Tuning a minibinder against a Cystobacterineae inclusion body protein

The target, an inclusion body protein from Cystobacterineae or possibly one domain of it: MADTENTANVLIVVDAENLYLDYQGKFSTDSNHPVDLGEPTPYVYMFIRYDEMLSGQATDDLNIVVNTNNNIRWRITSLTGNTRFSVALNGCDILRGEGCITSPILIEPTVTVPLPSVHGNQVTVDSKQTYKDAYFQATAVNPTTTPLVYTFTFALANNDGNILSYFSWDPKITITA

The starting minibinder, 73 residues long: MKKRLEVYKDDDGNYVYYLEIKRGKRTTVIVVYFKPNGDVEVEIYQEDPDEYYYYHELWSDEGLVSRYAERRR

Computed backbone of the complex, before any changes:
């Protein structure tokens, strides 16, 4: 009997610094025409829990496996935790397997974390810092006959908040009943 | 560029992915922990002759729980 609480959590880690350095002169600031990173790309690393992975762990071409009615959540960060250069997911298109997942939507929860302070020899939590977190989520709705192929687009930004370029790559999803 | 992935289960029951990437003089290590309670923990180390980076992140079903980044020259 399926558990309705299941969410497959996909972590995407981008080598943003080397992406910035290697793609000088090739950037695109048009989110509708991202720079295609190609297959394979050494700049994108995807991770999922072992029992939700069919193939491609720690590569750009992860093929996850989920059941119908499972949620899929994507979260992105850079190798420096979005310091120096930041990455953020921008949009997702389904290349093959339209209708097998709902359209991925951006979810932006407000996250509050304590901000520790040092007063003499003691650490206190005198204040808090509030962030806008961001991830994409979809729901698996129909089984796949061949793996669903999707394109994710992410933005690369500098510390001033300027978008330097959009990039894309094409991973996979397999859905079982 | 050279990559090495190790996958194991630690003493706390976490499913651990240890990925080492060597590119030029820089070594990068990404460690991902998928915890039994559903939380995800990420550690990232980057080192070359000039500097060292460390990044740590923990997130849950409700989103980001904590993050920390450090740089040394």
């Amino acid at each position: 009997m399926a558990d309705t609480e299941n969410t497959a959590n996909v972590l995407i880690v981008v080598d943003a610094e080397n992406l910035y350095l290697d793609y000088q002169g090739k950037f695109s600031t048009d989110s509708n025409h991202p720079v295609d990173l190609g297959e394979p790309t050494p700049y994108v690393y995807m991770f999922i829990r072992y029992d939700e992975m069919l193939s491609g762990q720690a590569t750009d071409d992860l093929n996850i496996v989920v059941n119908t009615n499972n949620n899929i959540r994507w979260r992105i960060t850079s190798l420096t935790g979005n310091t120096r250069f930041s990455v953020a997911l921008n949009g997702c298109d389904i290349l093959r397997g339209e209708g097998c997942i709902t359209s991925p939507i951006l979810i932006e929860p407000t996250v509050t974390v304590p901000l520790p302070s040092v007063h003499g020899n003691q650490v206190t939590v005198d204040s808090k810092q509030t962030y806008k977190d961001a991830y994409f989520q979809a729901t698996a709705v129909n089984p796949t006959t061949t793996p669903l192929v999707y394109t994710f687009t992410f933005a690369l930004a500098n510390n001033d908040g300027n978008i330097l370029s959009y990039f894309s790559w094409d991973p996979k999803i397999t859905i079982t009943a | 560029m050279k990559k090495r992935l190790e996958v194991y289960k630690d003493d706390d029951g976490n499913y651990v992915y240890y990925l080492e990437i060597k590119r030029g003089k820089r070594t990068t290590v990404i460690v991902v922990y998928f915890k039994p309670n559903g939380d995800v923990e990420v550690e990232i180390y980057q080192e070359d002759p000039d500097e060292y980076y460390y990044y740590h992140e923990l997130w849950s079903d409700e989103g980001l729980v904590s993050r920390y980044a450090e740089r040394r020259r």

The site centres on a hydrophobic patch formed by target L11, Y45 and F47 on strands and L79 on a loop. Charged target residues surround it, including E17 and D22 on a helix and the arginines R49, R73, R75 and R84. The binder meets this surface mainly with its strands, laying L19, I21, I30, V32, V42 and I44 over the patch. All structures and binding changes described here are computed predictions, not experimental observations.

Round 1 changes H to R at position 56, on the binder's fifth strand, and is predicted to stabilize the complex. Neither side chain keeps a steady hold on the target, so the contacts do not explain the gain. Arginine may suit the strand or the binder's surface charge better. R56 enters the working design, the best variant so far, on which each new round builds.

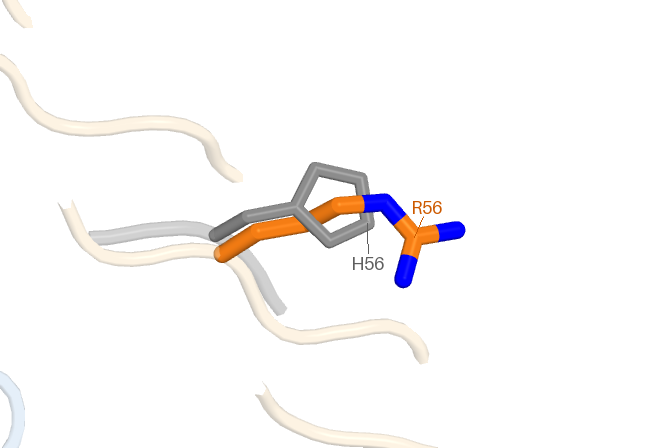
H to R at position 56, with the old side chain gray and the new one orange; target residues, blue in the close-ups, are too distant to appear here. The close-ups each come from a single predicted structure, whose polar contacts are dashed; the text goes by what most predictions agree on, which may be fewer bonds.

In round 2, R to L at position 26, on the third strand, is predicted to destabilize the complex. The arginine forms a salt bridge with target E17, though it also lies near the positive target R84. Leucine gives up both and only grazes target N18. Losing the bridge may contribute, or a hydrophobic side chain may simply sit poorly at this polar edge. R26 stays.

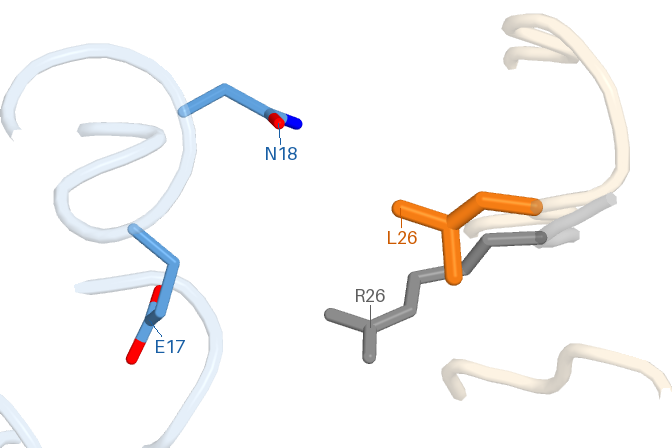
R to L at position 26, beside target E17 and N18.

Round 3 tries L to I at position 5, on the first strand, and the prediction is a destabilized complex. Leucine rests against target A58, whereas isoleucine hardly reaches target Q57 and A58. The two have the same volume, so shape is the likely cause: isoleucine branches closer to the backbone and carries less bulk at its tip. The working design keeps L5.

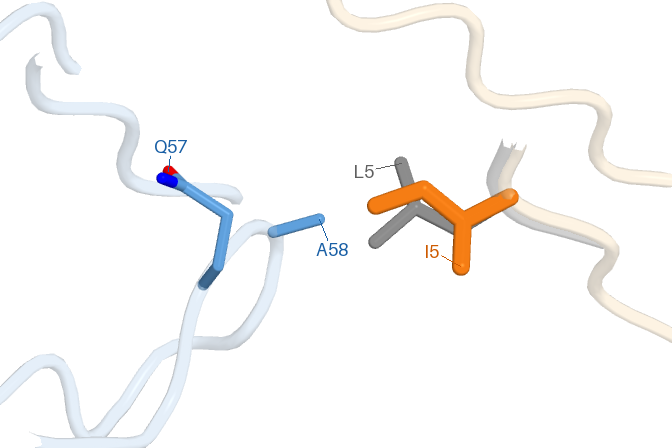
L to I at position 5, with target Q57 and A58.

Round 4, Q to S at position 46 on the fourth strand, is predicted to destabilize the complex. Glutamine lies against target L79 and hydrogen bonds to its backbone, while serine makes no lasting contact, probably because it is too short. Elsewhere, binder K3 settles against target Y45 and binder E57 loses its salt bridge to target R75, so the cost may not be entirely local. Q46 is retained.

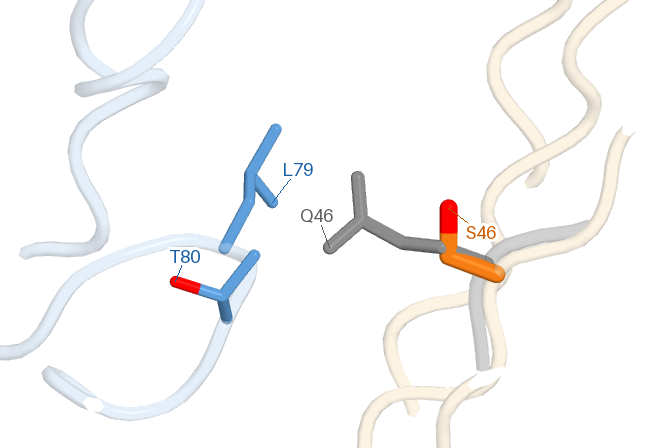
Q to S at position 46, near target L79 and T80.

In round 5, Y to V at position 17, on the second strand, is predicted to stabilize the complex. Tyrosine touches target F47, Y50 and Q57 and hydrogen bonds to the Y50 backbone. Valine keeps only the F47 and Q57 contacts, but binder V7 now meets target Y50, while binder M1 leaves target P42. A plausible reading is that a compact, strand-favoring side chain lets its neighbors fit better, which outweighs the lost hydrogen bond. V17 is carried forward.

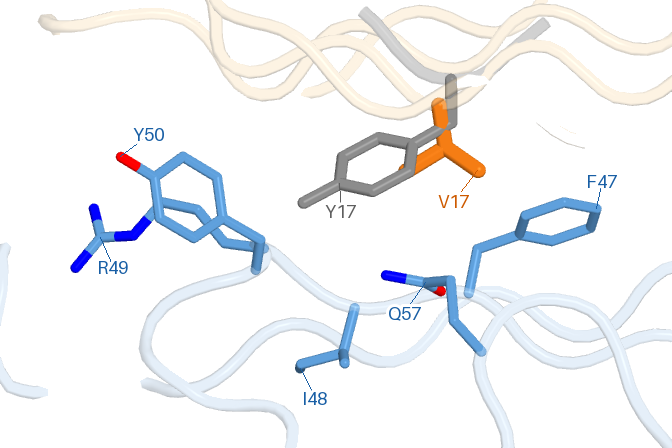
Y to V at position 17, among target F47, I48, R49, Y50 and Q57.

Round 6 changes F to S at position 34, on the third strand, with a predicted destabilization of the complex. The phenyl ring spans target F47, I48 and R49, and serine reaches only R49. A small polar group presumably leaves uncovered the hydrophobic surface that the ring buries. F34 remains.

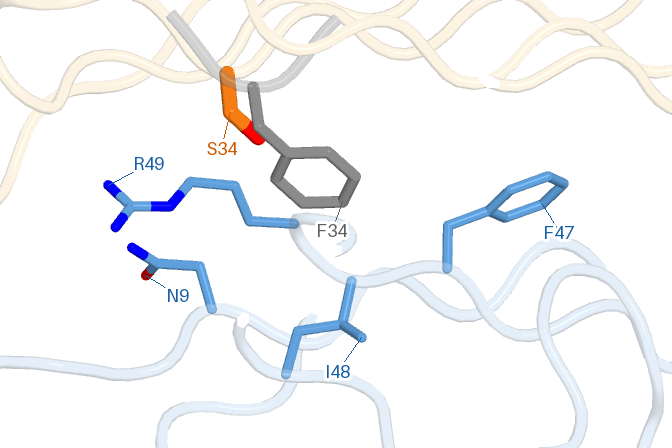
F to S at position 34, with target N9, F47, I48 and R49.

Round 7 makes the change D to Q at position 61, in the loop after the fifth strand, and predicted stability is about the same. Both residues make a backbone hydrogen bond to target R73, an interaction that should depend little on the side chain. The working design keeps D61.

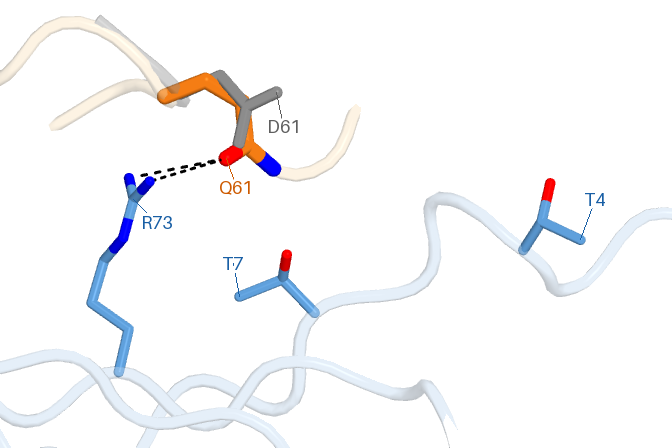
D to Q at position 61, near target T4, T7 and R73.

In round 8, W to D at position 59, on the fifth strand, is predicted to destabilize the complex. Tryptophan lies against target R75, but aspartate finds no steady partner despite its complementary charge. The binder shifts on the target, losing the hydrogen bond from its Q46 to target L79, the salt bridge from its E51 to target R84, and the contact of its Y53 with target T80. This suggests that the broad ring helps seat the binder, and W59 stays.

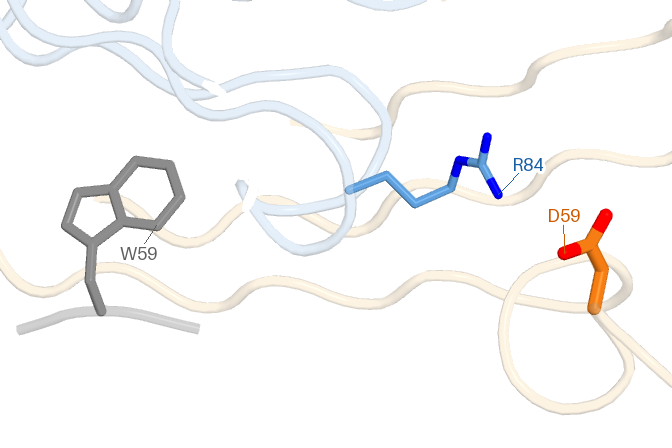
W to D at position 59, with the old binder laid onto the new pose and target R84 drawn.

Round 9, Y to A at position 53 on the fifth strand, is predicted to leave stability essentially unchanged. Tyrosine touches target T80 and alanine has no regular contact, so the ring appears to add little here. The change is not adopted.

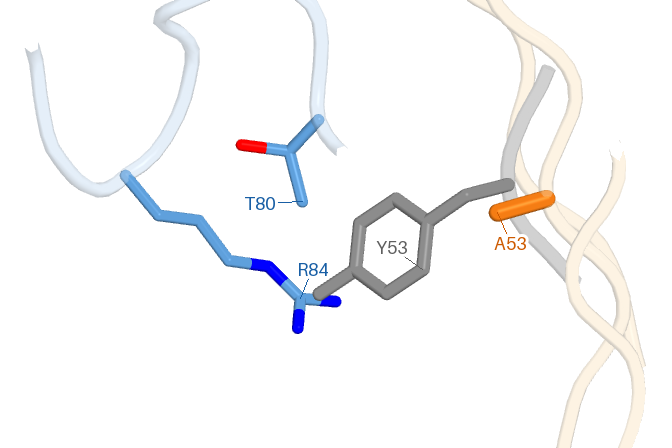
Y to A at position 53, beside target T80 and R84.

Round 10 tries R to N at position 23, on the second strand, and the complex is predicted to be about as stable as before. In the working design, this arginine pairs with target D15 and leans on target N18. Asparagine does neither. The bridge from binder R26 to target E17 also goes, as does the packing of binder L64 against target D133. These peripheral contacts seem dispensable, which makes the lost bridge a doubtful sole explanation for round 2. R23 is kept.

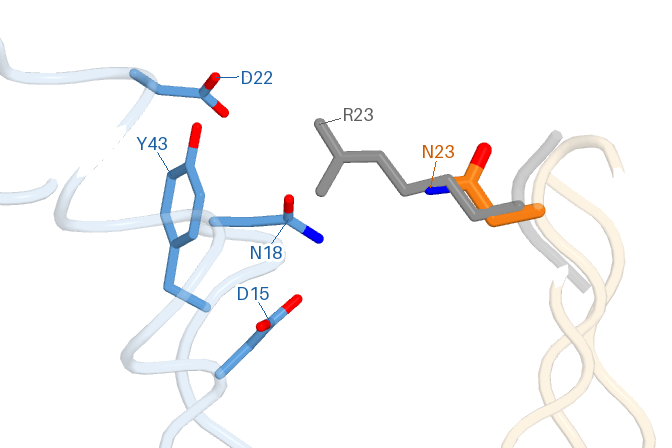
R to N at position 23, with target D15, N18, D22 and Y43.

In round 11, D to F at loop position 61 is predicted neither to stabilize nor to destabilize the complex appreciably. The backbone hydrogen bond to target R73 persists, and the ring adds contacts with target D3, T4 and R73, while binder E57 loses its bridge to target R75. These effects may cancel, or contact with the target's possibly mobile N terminus may be worth little. D61 stays.

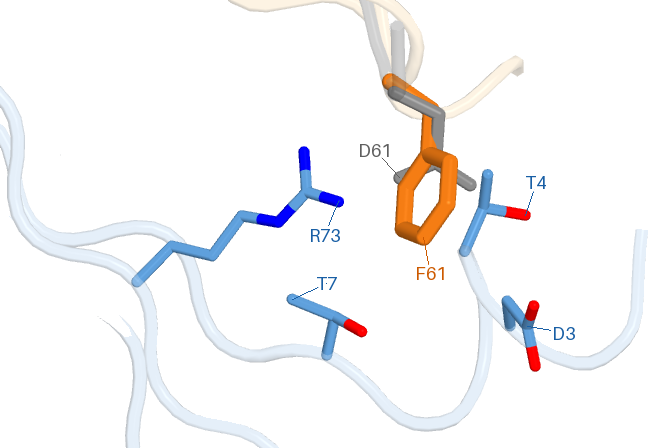
D to F at position 61, near target D3, T4, T7 and R73.

Round 12 combines Q to R at position 46 with W to Y at position 59, and predicted stability holds roughly level. Binder R46 trades the glutamine's contacts with target L79 for a salt bridge to target E17. Binder Y59 keeps the tryptophan's contact with target R75 and adds target L11. Meanwhile, binder E51 and E57 lose their bridges to target R84 and R75, and binder Y55 comes off target T80. This round alone cannot separate the two changes, and neither is carried forward.

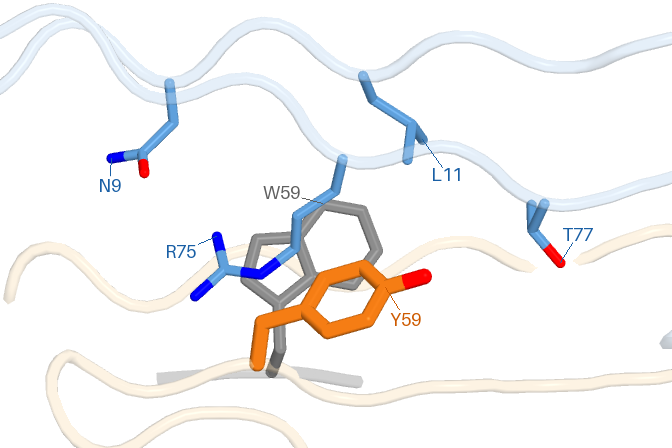
W to Y at position 59, with target N9, L11, R75 and T77.

Round 13 pairs Y to E at position 53 with E to L at position 57, both on the fifth strand, and is predicted to stabilize the complex. Position 53 exchanges its contact with target T80 for a salt bridge to target R84, despite lying near the negative target E17. Position 57 gives up its bridge to target R75 and just brushes target T77 and G81.

Around them, binder Y15, F34 and Y55 gain contacts with target D51, N9 and L79, respectively, while binder R26 and E51 lose their bridges to target E17 and R84. The benefit could come from a better placed partner for R84, from closer packing overall, or from both, so neither change can be credited alone. Both join the working design.

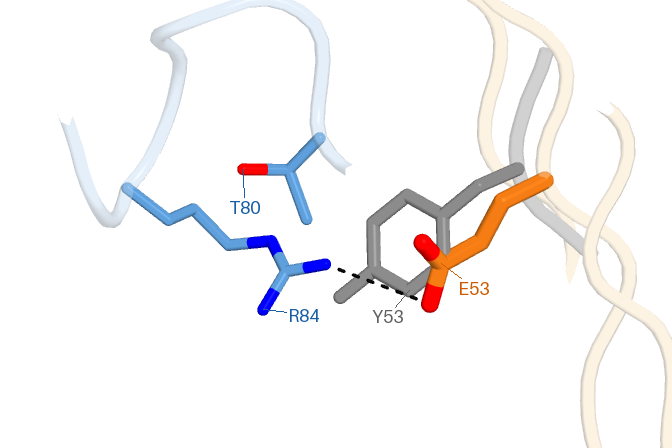
Y to E at position 53, beside target T80 and R84.

Round 14 takes W to Y at position 59 on its own, with no clear change in predicted stability. Tryptophan here contacts target L11, R75 and T77, and tyrosine keeps the first two and reaches target D133. Binder R23, I30 and L57 pick up target N18, V13 and T77, respectively, to no evident benefit. Set beside the aspartate of round 8, this suggests that the position needs a sizeable ring and that either will serve. W59 remains.

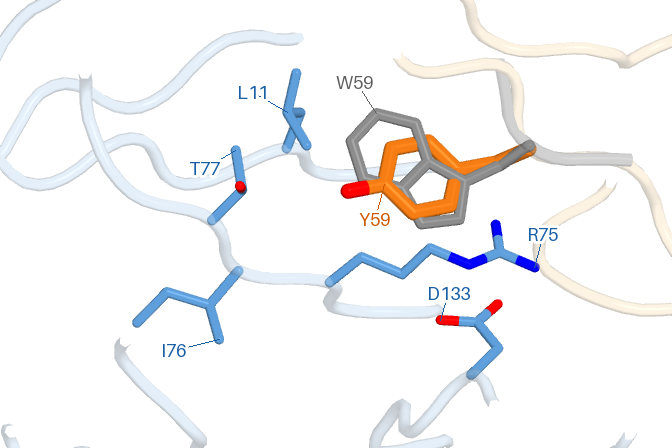
W to Y at position 59, among target L11, R75, I76, T77 and D133.

In round 15, I to V at position 30, on the third strand, is predicted to leave the complex about as stable. Isoleucine touches both target F47 and L79, and the shorter valine only F47. Binder R26 regains its bridge to target E17 and binder L57 settles on target G81, while binder Q46 loses its hydrogen bond to target L79. That bond therefore seems not to be essential, and the penalty for serine in round 4 may reflect its wider loss of contact. I30 is retained.

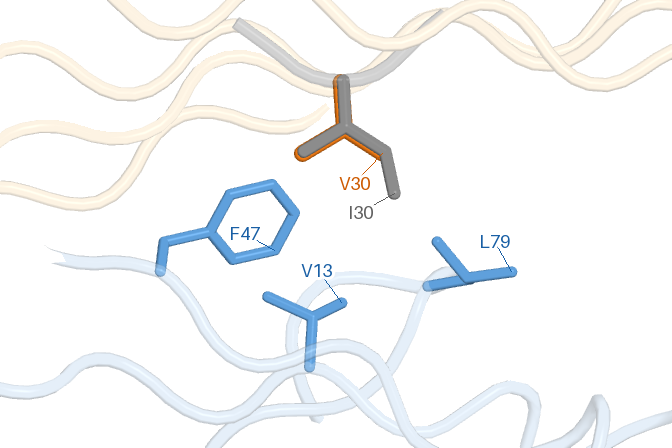
I to V at position 30, with target V13, F47 and L79.

The best design overall is the working design from round 13, which carries Y to V at position 17, Y to E at position 53, H to R at position 56 and E to L at position 57. Together, these changes are predicted to stabilize the complex greatly relative to the start, and the interface is modelled with confidence.

Its sequence is: MKKRLEVYKDDDGNYVVYLEIKRGKRTTVIVVYFKPNGDVEVEIYQEDPDEYEYYRLLWSDEGLVSRYAERRR

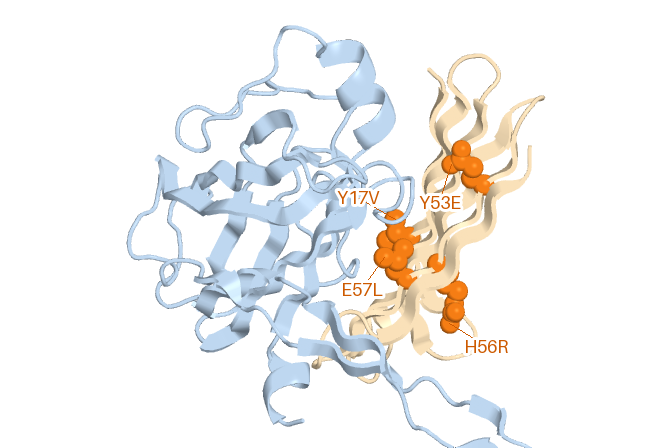
The whole final complex, with the target pale blue, the binder pale orange and the side chains that differ from the start as orange spheres.

For this target, the predictions favor a well-fitted hydrophobic face over target L11, Y45, F47 and L79. Binder L19, I21, I30, V32, V42 and I44 supply it, although only position 30 is varied here, and it tolerates valine. Around that face, the binder does best with leucine rather than isoleucine at 5, compact valine rather than tyrosine at 17, phenylalanine at 34, and tryptophan or tyrosine at 59 against target R75. Position 46 appears to want a polar side chain long enough to reach the target.

At the edges, the predictions favor arginine over leucine at binder position 26, glutamate at 53 together with leucine at 57, and arginine at 56 for reasons the contacts do not show. Positions 23 and 61 tolerate the substitutions tried. The changes to avoid are those that put short polar residues at 34, 46 or 59, and an added contact or salt bridge is not by itself a sign of stronger predicted binding.